Designing a minibinder against MraZ from Mycoplasma mobile

Our target is the transcriptional regulator MraZ from Mycoplasma mobile, in a sequence that may cover just one domain of it. The site we are looking at spreads over helices, strands and loops, takes in both ends of the chain, and mixes hydrophobic patches with charged side chains.

Here is the target: MFGSYEKTLDSKNRLVIPSKFRDELGETFYITLGFEKSLEFRSKKSFEEFSNKISSNNLLDSKMRELSRYIFANTIEVSSDKLGRVIILDNLLKKAEIEKDAVIVGVGNKAELWSKEKFEKITNIYENEENIKKLTQELFEKGAVL

And here is the starting design, a minibinder of 76 residues: GPYSPEVQRFLDFLANIPDPNEYMARFAARVMRELLEEAPSLEEAMEAMAEVNRIERDLPYFMQLGQRLKAEREAQ

Every structure and binding outcome that follows comes from a computer prediction, and none has been measured.

The binder has three helices. Helix 1 lies against the target's C-terminal region, helix 2 reaches from there to the target's Lys63 and Met64, and helix 3 meets target residues including Phe35, Lys110 and Tyr126. In each round, one mutation is made in the best design so far and compared with it.

Round 1. For the A50L variant, the predicted binding affinity declines sharply. The binder's Ala50, in helix 3, rests against the target's Phe35, and with leucine there the binder can no longer be placed reliably on the target. A likely reading is that the helix sits so close here that a methyl group fits and a branched side chain does not. We keep alanine.

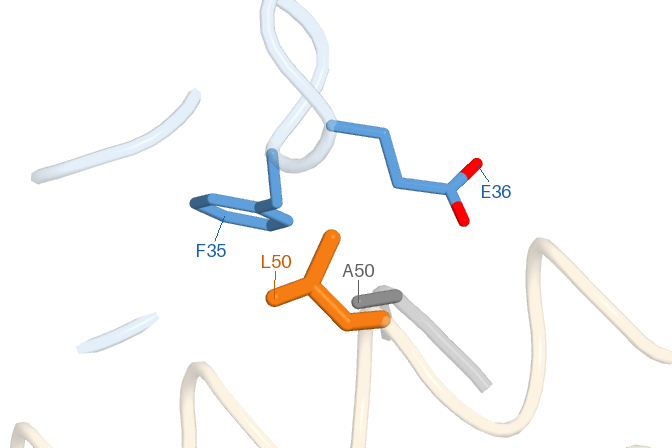
A50L beside the target's Phe35 and Glu36, with the old side chain in gray, the new one in orange and target residues in blue. Each close-up shows one of several predicted models, with close polar atoms joined by dashes; the discussion ignores those that don't recur across predictions.

Round 2. With R54L, modelled binding weakens greatly. The binder's Arg54, in helix 3, only grazes the target's Glu36, yet the leucine variant has no dependable binding position. Perhaps a positive charge is useful near that acidic residue, but so faint a contact does not explain so large a loss. Arginine stays.

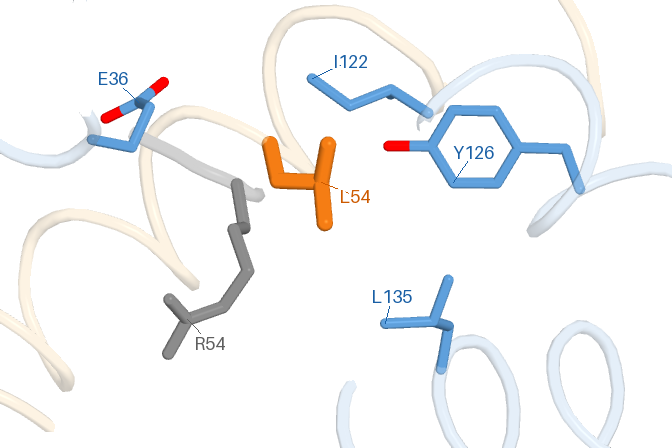
R54L with the target's Glu36, Ile122, Tyr126 and Leu135.

Round 3. Engineered into the best design so far, the L36H mutation is predicted to loosen binding. The binder's Leu36, in helix 2, lies against the target's Met64 and makes a backbone hydrogen bond to its Lys63. Histidine still meets Met64, but the hydrogen bond goes, the binder shifts, and the contacts near its N-terminus rearrange. A polar ring may suit the methionine less well than leucine does, and we leave it behind.

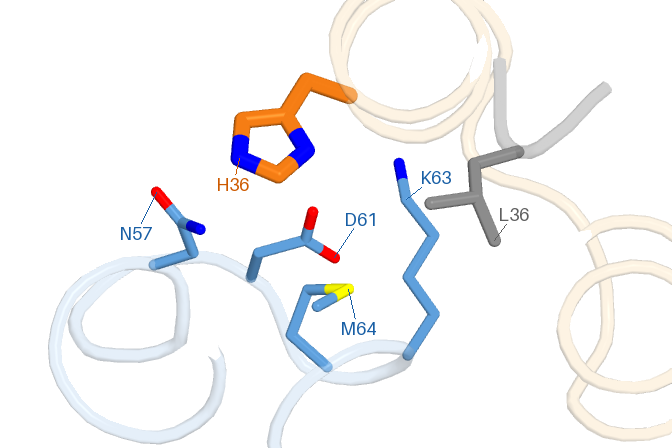
L36H near the target's Asn57, Asp61, Lys63 and Met64, with the old binder laid onto the new pose.

Round 4. The M49Y variant is expected to bind the target far worse. The binder's Met49, in helix 3, nestles among the target's Phe35, Phe50, Ile54 and Leu67, whereas tyrosine gives no trustworthy arrangement of the complex. Methionine can bend to fit a hydrophobic pocket, and a rigid ring with a hydroxyl to bury probably cannot. We keep methionine.

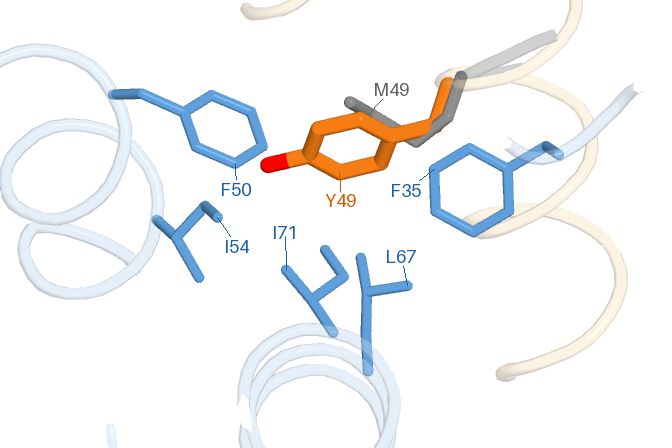
M49Y among the target's Phe35, Phe50, Ile54, Leu67 and Ile71.

Round 5. For the F13Y variant, the computed affinity holds steady. The binder's Phe13, in helix 1, has no consistent contact with the target, while tyrosine reaches the target's Val145. The binder's Tyr23 also picks up the target's Leu146, and its Gly1 loses a backbone hydrogen bond to the target's Glu129. These exchanges bring no clear benefit, so the starting design stands.

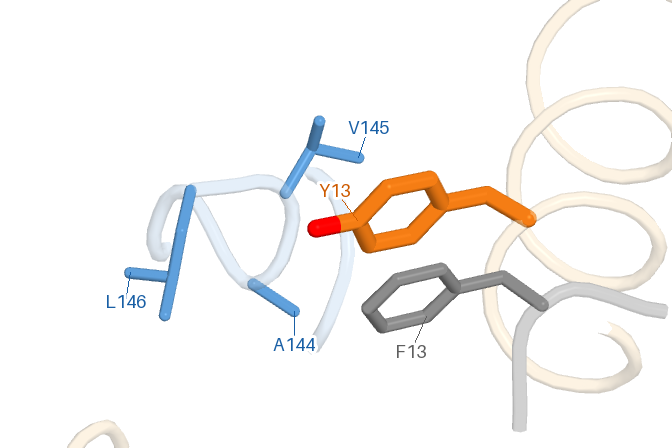
F13Y beside the target's Ala144, Val145 and Leu146.

Round 6. With F27Y, predicted binding is about the same. The binder's Phe27, in helix 2, covers the target's Leu139, Lys142, Gly143 and Ala144. Tyrosine retains all but Ala144, and the hydrogen bond from the binder's Gly1 drops out again. Either ring seems able to do the job, and phenylalanine remains.

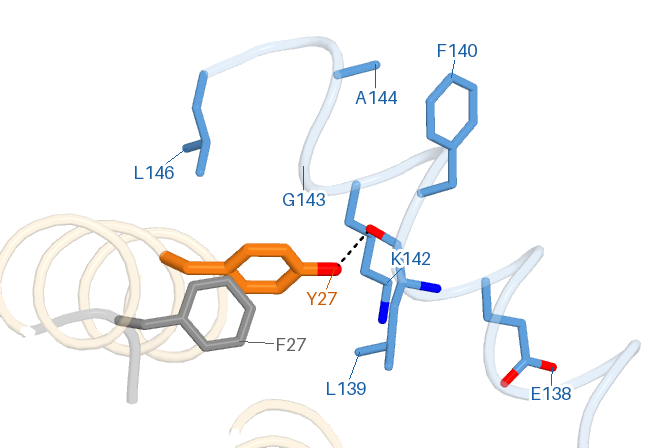
F27Y with target residues including Leu139, Lys142, Gly143 and Ala144.

Round 7. Placed in the best design so far, the S41W mutation preserves modelled binding. The binder's Ser41, in the loop before helix 3, just brushes the target's Lys63, and tryptophan does no more, so its bulk apparently finds nothing to bury against. Elsewhere, the binder's Tyr61 loses its hydrogen bond to the backbone of the target's Tyr126. We keep serine.

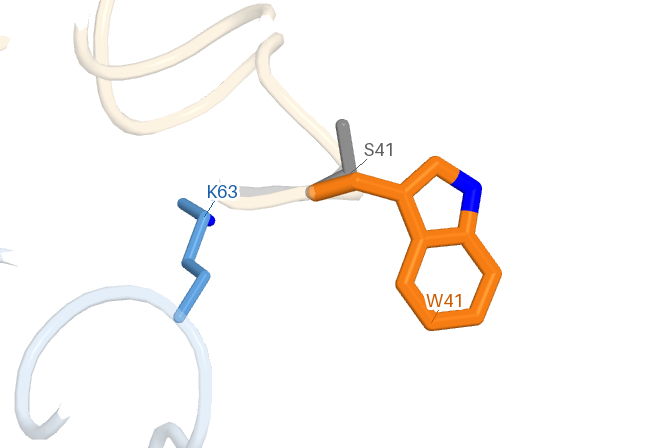
S41W near the target's Lys63.

Round 8. The P2I variant is predicted to bind the target about as well. The binder's Pro2, in the N-terminal loop, hardly reaches the target's Lys133. Isoleucine leans on the target's Glu129, which loses its hydrogen bond with the binder's Gly1. It looks like an even trade at the edge of the site, and it is not carried forward.

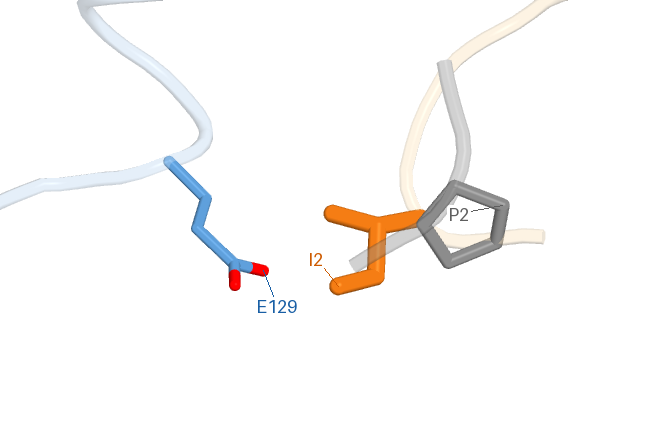
P2I beside the target's Glu129.

Round 9. For the L42R variant, the expected affinity falls steeply. The binder's Leu42, early in helix 3, touches the target's Glu66 and Leu67. Arginine retains only Glu66 and forms no salt bridge with it. The binder's Ala39 also stops packing against the target's Lys63, and the Gly1 hydrogen bond goes. Hydrophobic contact with Leu67 seems to matter more than having an opposite charge near Glu66, so leucine stays.

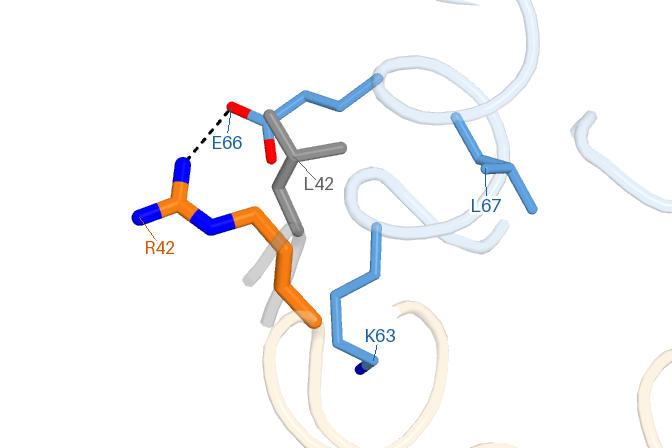
L42R with the target's Lys63, Glu66 and Leu67.

Round 10. With F62L, predicted binding improves. The binder's Phe62, in helix 3, sits against the target's Leu135, Thr136 and Leu139, and leucine exchanges Leu139 for Ile132. Nearby, the binder's Tyr3 moves from the target's Lys133 to Glu129, its Val7 moves from Thr136 to Lys133, its Phe13 gains Val145, and its Gly1 loses the hydrogen bond. The smaller side chain may let the binder settle more comfortably along this target helix. F62L is now the best design so far.

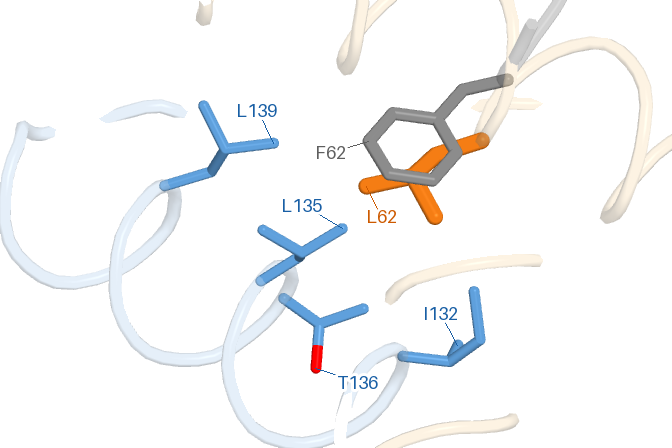
F62L among the target's Ile132, Leu135, Thr136 and Leu139.

Round 11. Added to the F62L design, the A28R mutation loosens computed binding. The binder's Ala28, in helix 2, makes no lasting target contact, but arginine brings a positive charge close to the target's Lys53, so repulsion is a plausible cause. A salt bridge that the F62L design makes between its Arg54 and the target's Glu36 also disappears. We keep alanine.

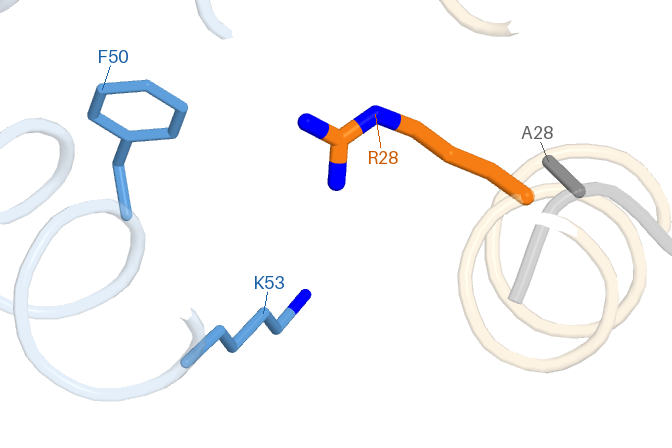
A28R near the target's Phe50 and Lys53.

Round 12. The L65M variant is expected to bind the target worse. At this helix 3 position, leucine and methionine both touch the target's Ile132. Other contacts shuffle: the binder's Leu11 gains the target's Thr136, for instance, while its Phe13 loses Leu146 and its Val31 loses Lys142. The contacts offer no clear explanation, and leucine stays.

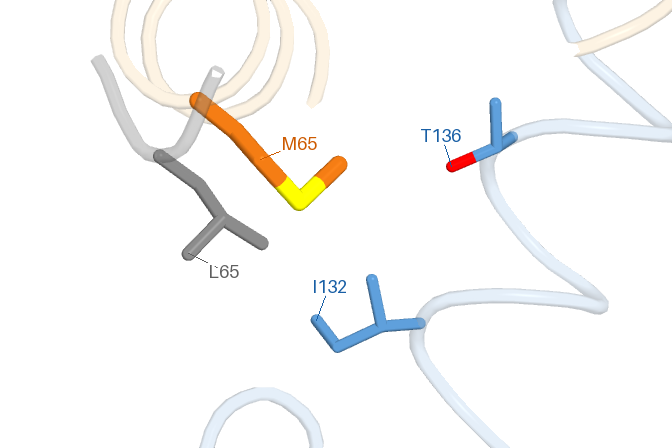
L65M beside the target's Ile132 and Thr136.

Round 13. For the N53D variant, the modelled affinity holds steady. The binder's Asn53, in helix 3, hydrogen bonds to the target's Glu40 and Lys110. Aspartate makes a salt bridge with Lys110, but also puts negative charge beside the target's Glu36 and Glu40. Attraction and repulsion probably cancel, and we stay with asparagine.

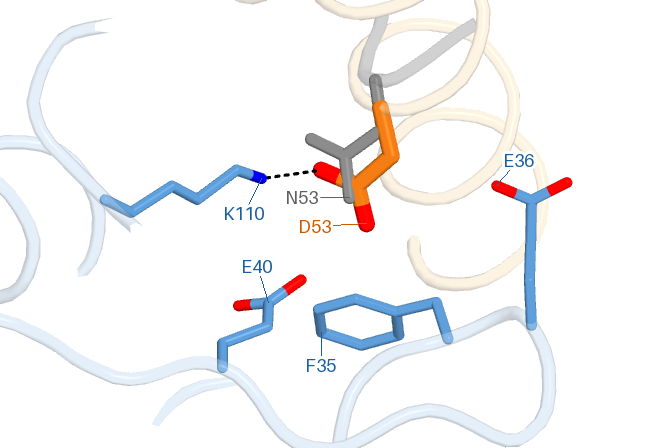
N53D with the target's Phe35, Glu36, Glu40 and Lys110.

Round 14. With E37D, predicted binding is essentially unchanged. The binder's Glu37, in helix 2, only skims the target's Lys63, as does the shorter aspartate. The charge is the same and the contact is marginal, which presumably leaves little to gain or lose. Glutamate remains.

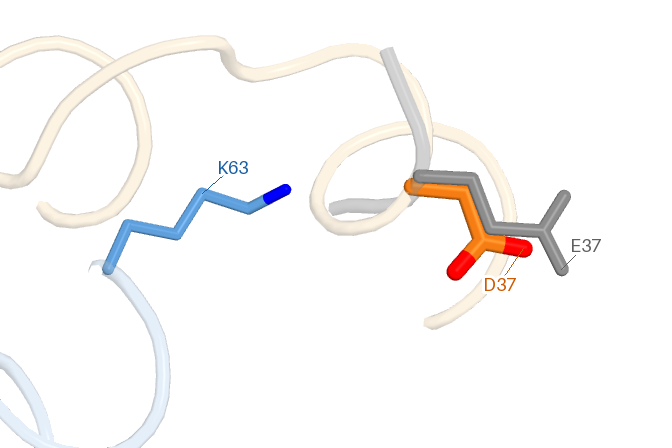
E37D near the target's Lys63.

Round 15. Engineered into the best design so far, the Y61L mutation weakens predicted binding. The binder's Tyr61, in helix 3, spans the target's Tyr126 and Ile132, while leucine reaches only Tyr126. Contacts around helix 1 rearrange, and the binder's Phe27 loses the target's Gly143. The longer aromatic side chain seems better able to bridge this patch, so we keep it.

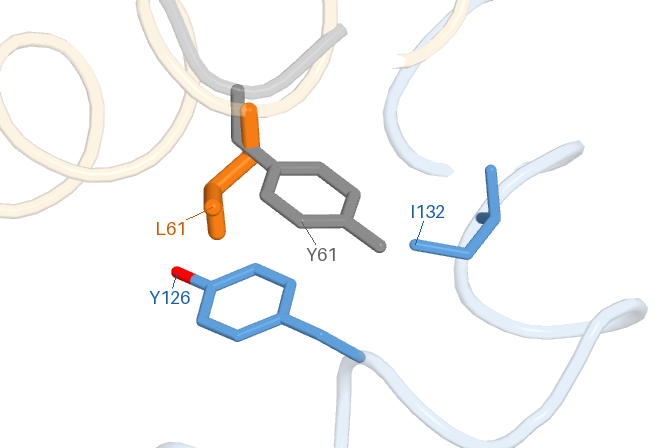
Y61L beside the target's Tyr126 and Ile132.

Round 16. The I55Q variant is computed to bind the target much worse. The binder's Ile55, in helix 3, lies against the target's Leu139 and Lys142, and with glutamine no convincing complex emerges. Leucine and the stem of lysine offer a hydrocarbon surface, where a polar amide would probably shed water without finding a partner. Isoleucine stays.

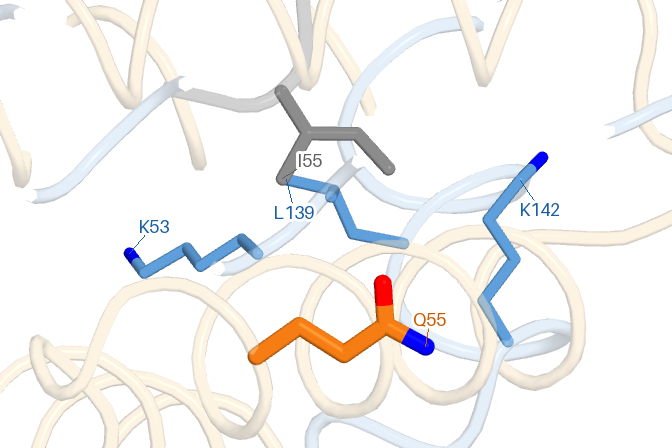
I55Q near the target's Lys53, Leu139 and Lys142, with the variant laid onto the earlier design's pose.

Round 17. For the P60A variant, the predicted affinity improves greatly. In the F62L design, Pro60 of helix 3 has no stable target contact, whereas alanine tucks against the target's Phe2 and Val107. Helix 2 joins in: the binder's Pro20 meets Phe2, and its Asn21 touches the target's Gly108 and hydrogen bonds to Glu24. Meanwhile the target's Lys142 loses contact with the binder's Val31 and Glu51, salt bridge included. Proline lacks the backbone hydrogen that a helix uses for bonding, so alanine may both regularize the helix and let it seat better. We carry P60A forward.

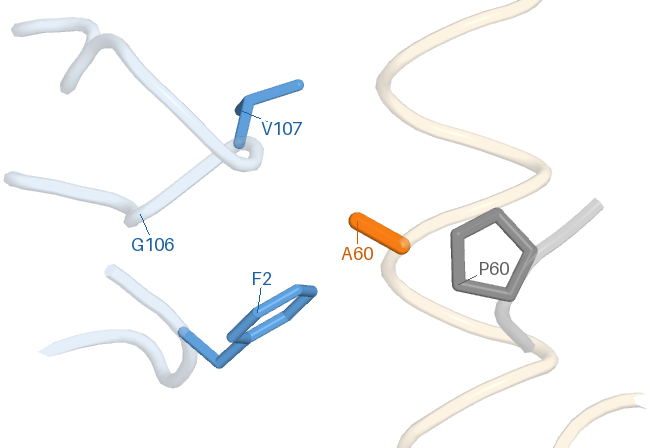
P60A with the target's Phe2, Gly106 and Val107.

Round 18. With P2K added to F62L+P60A, modelled binding holds steady. In the binder's N-terminal loop, proline and lysine alike only graze the target's Glu129, and no salt bridge forms. As with isoleucine earlier, the position seems too peripheral to matter much. We keep proline.

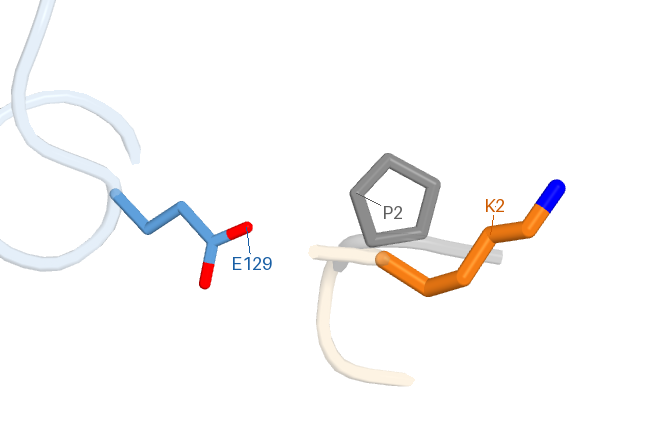
P2K near the target's Glu129.

The best design overall is F62L+P60A, which has a confidently modelled interface and is predicted to bind far better than the starting design. Here is its sequence: GPYSPEVQRFLDFLANIPDPNEYMARFAARVMRELLEEAPSLEEAMEAMAEVNRIERDLAYLMQLGQRLKAEREAQ

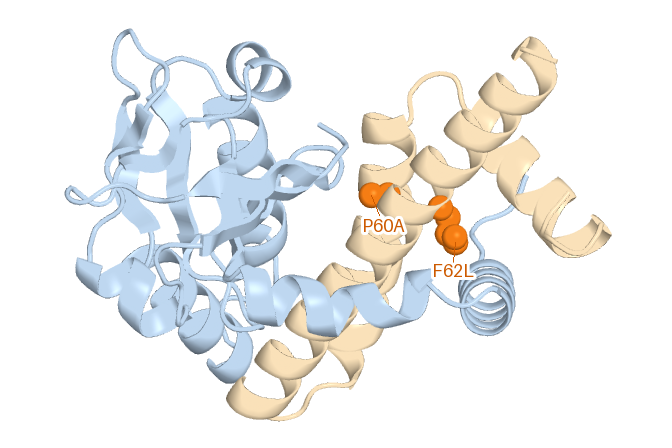
The whole final complex, with the target in pale blue, the binder in pale orange and the side chains changed by F62L+P60A as orange spheres.

So what does this target want from a binder? The predictions favor an interface carried by helix 3, with hydrophobic side chains matched in size to their places. The binder's Leu42 meets the target's Leu67, its flexible Met49 fills the neighboring pocket, its small Ala50 fits against Phe35, and its Ile55 lies along Lys142. Further on, they favor alanine at binder position 60 against the target's Phe2 and Val107, tyrosine at 61 across Tyr126 and Ile132, and leucine over phenylalanine at 62.

Between these patches, the predictions favor keeping the binder's Arg54, and accept asparagine or aspartate at 53. The binder's Glu56 pairs with the target's Lys110, and its Arg57 with Glu36 and Glu112, although no round tests either. Helix 2 lends support through leucine at 36 and an aromatic ring at 27, while the mutations tried at binder positions 2, 13, 37 and 41 make little difference.

What the predictions disfavor in the binder is extra bulk at 49 or 50, polar or charged replacements at 36, 42 or 55, leucine at 54 or 61, methionine at 65, a positive charge at 28 facing the target's Lys53, and a proline interrupting the helix at 60.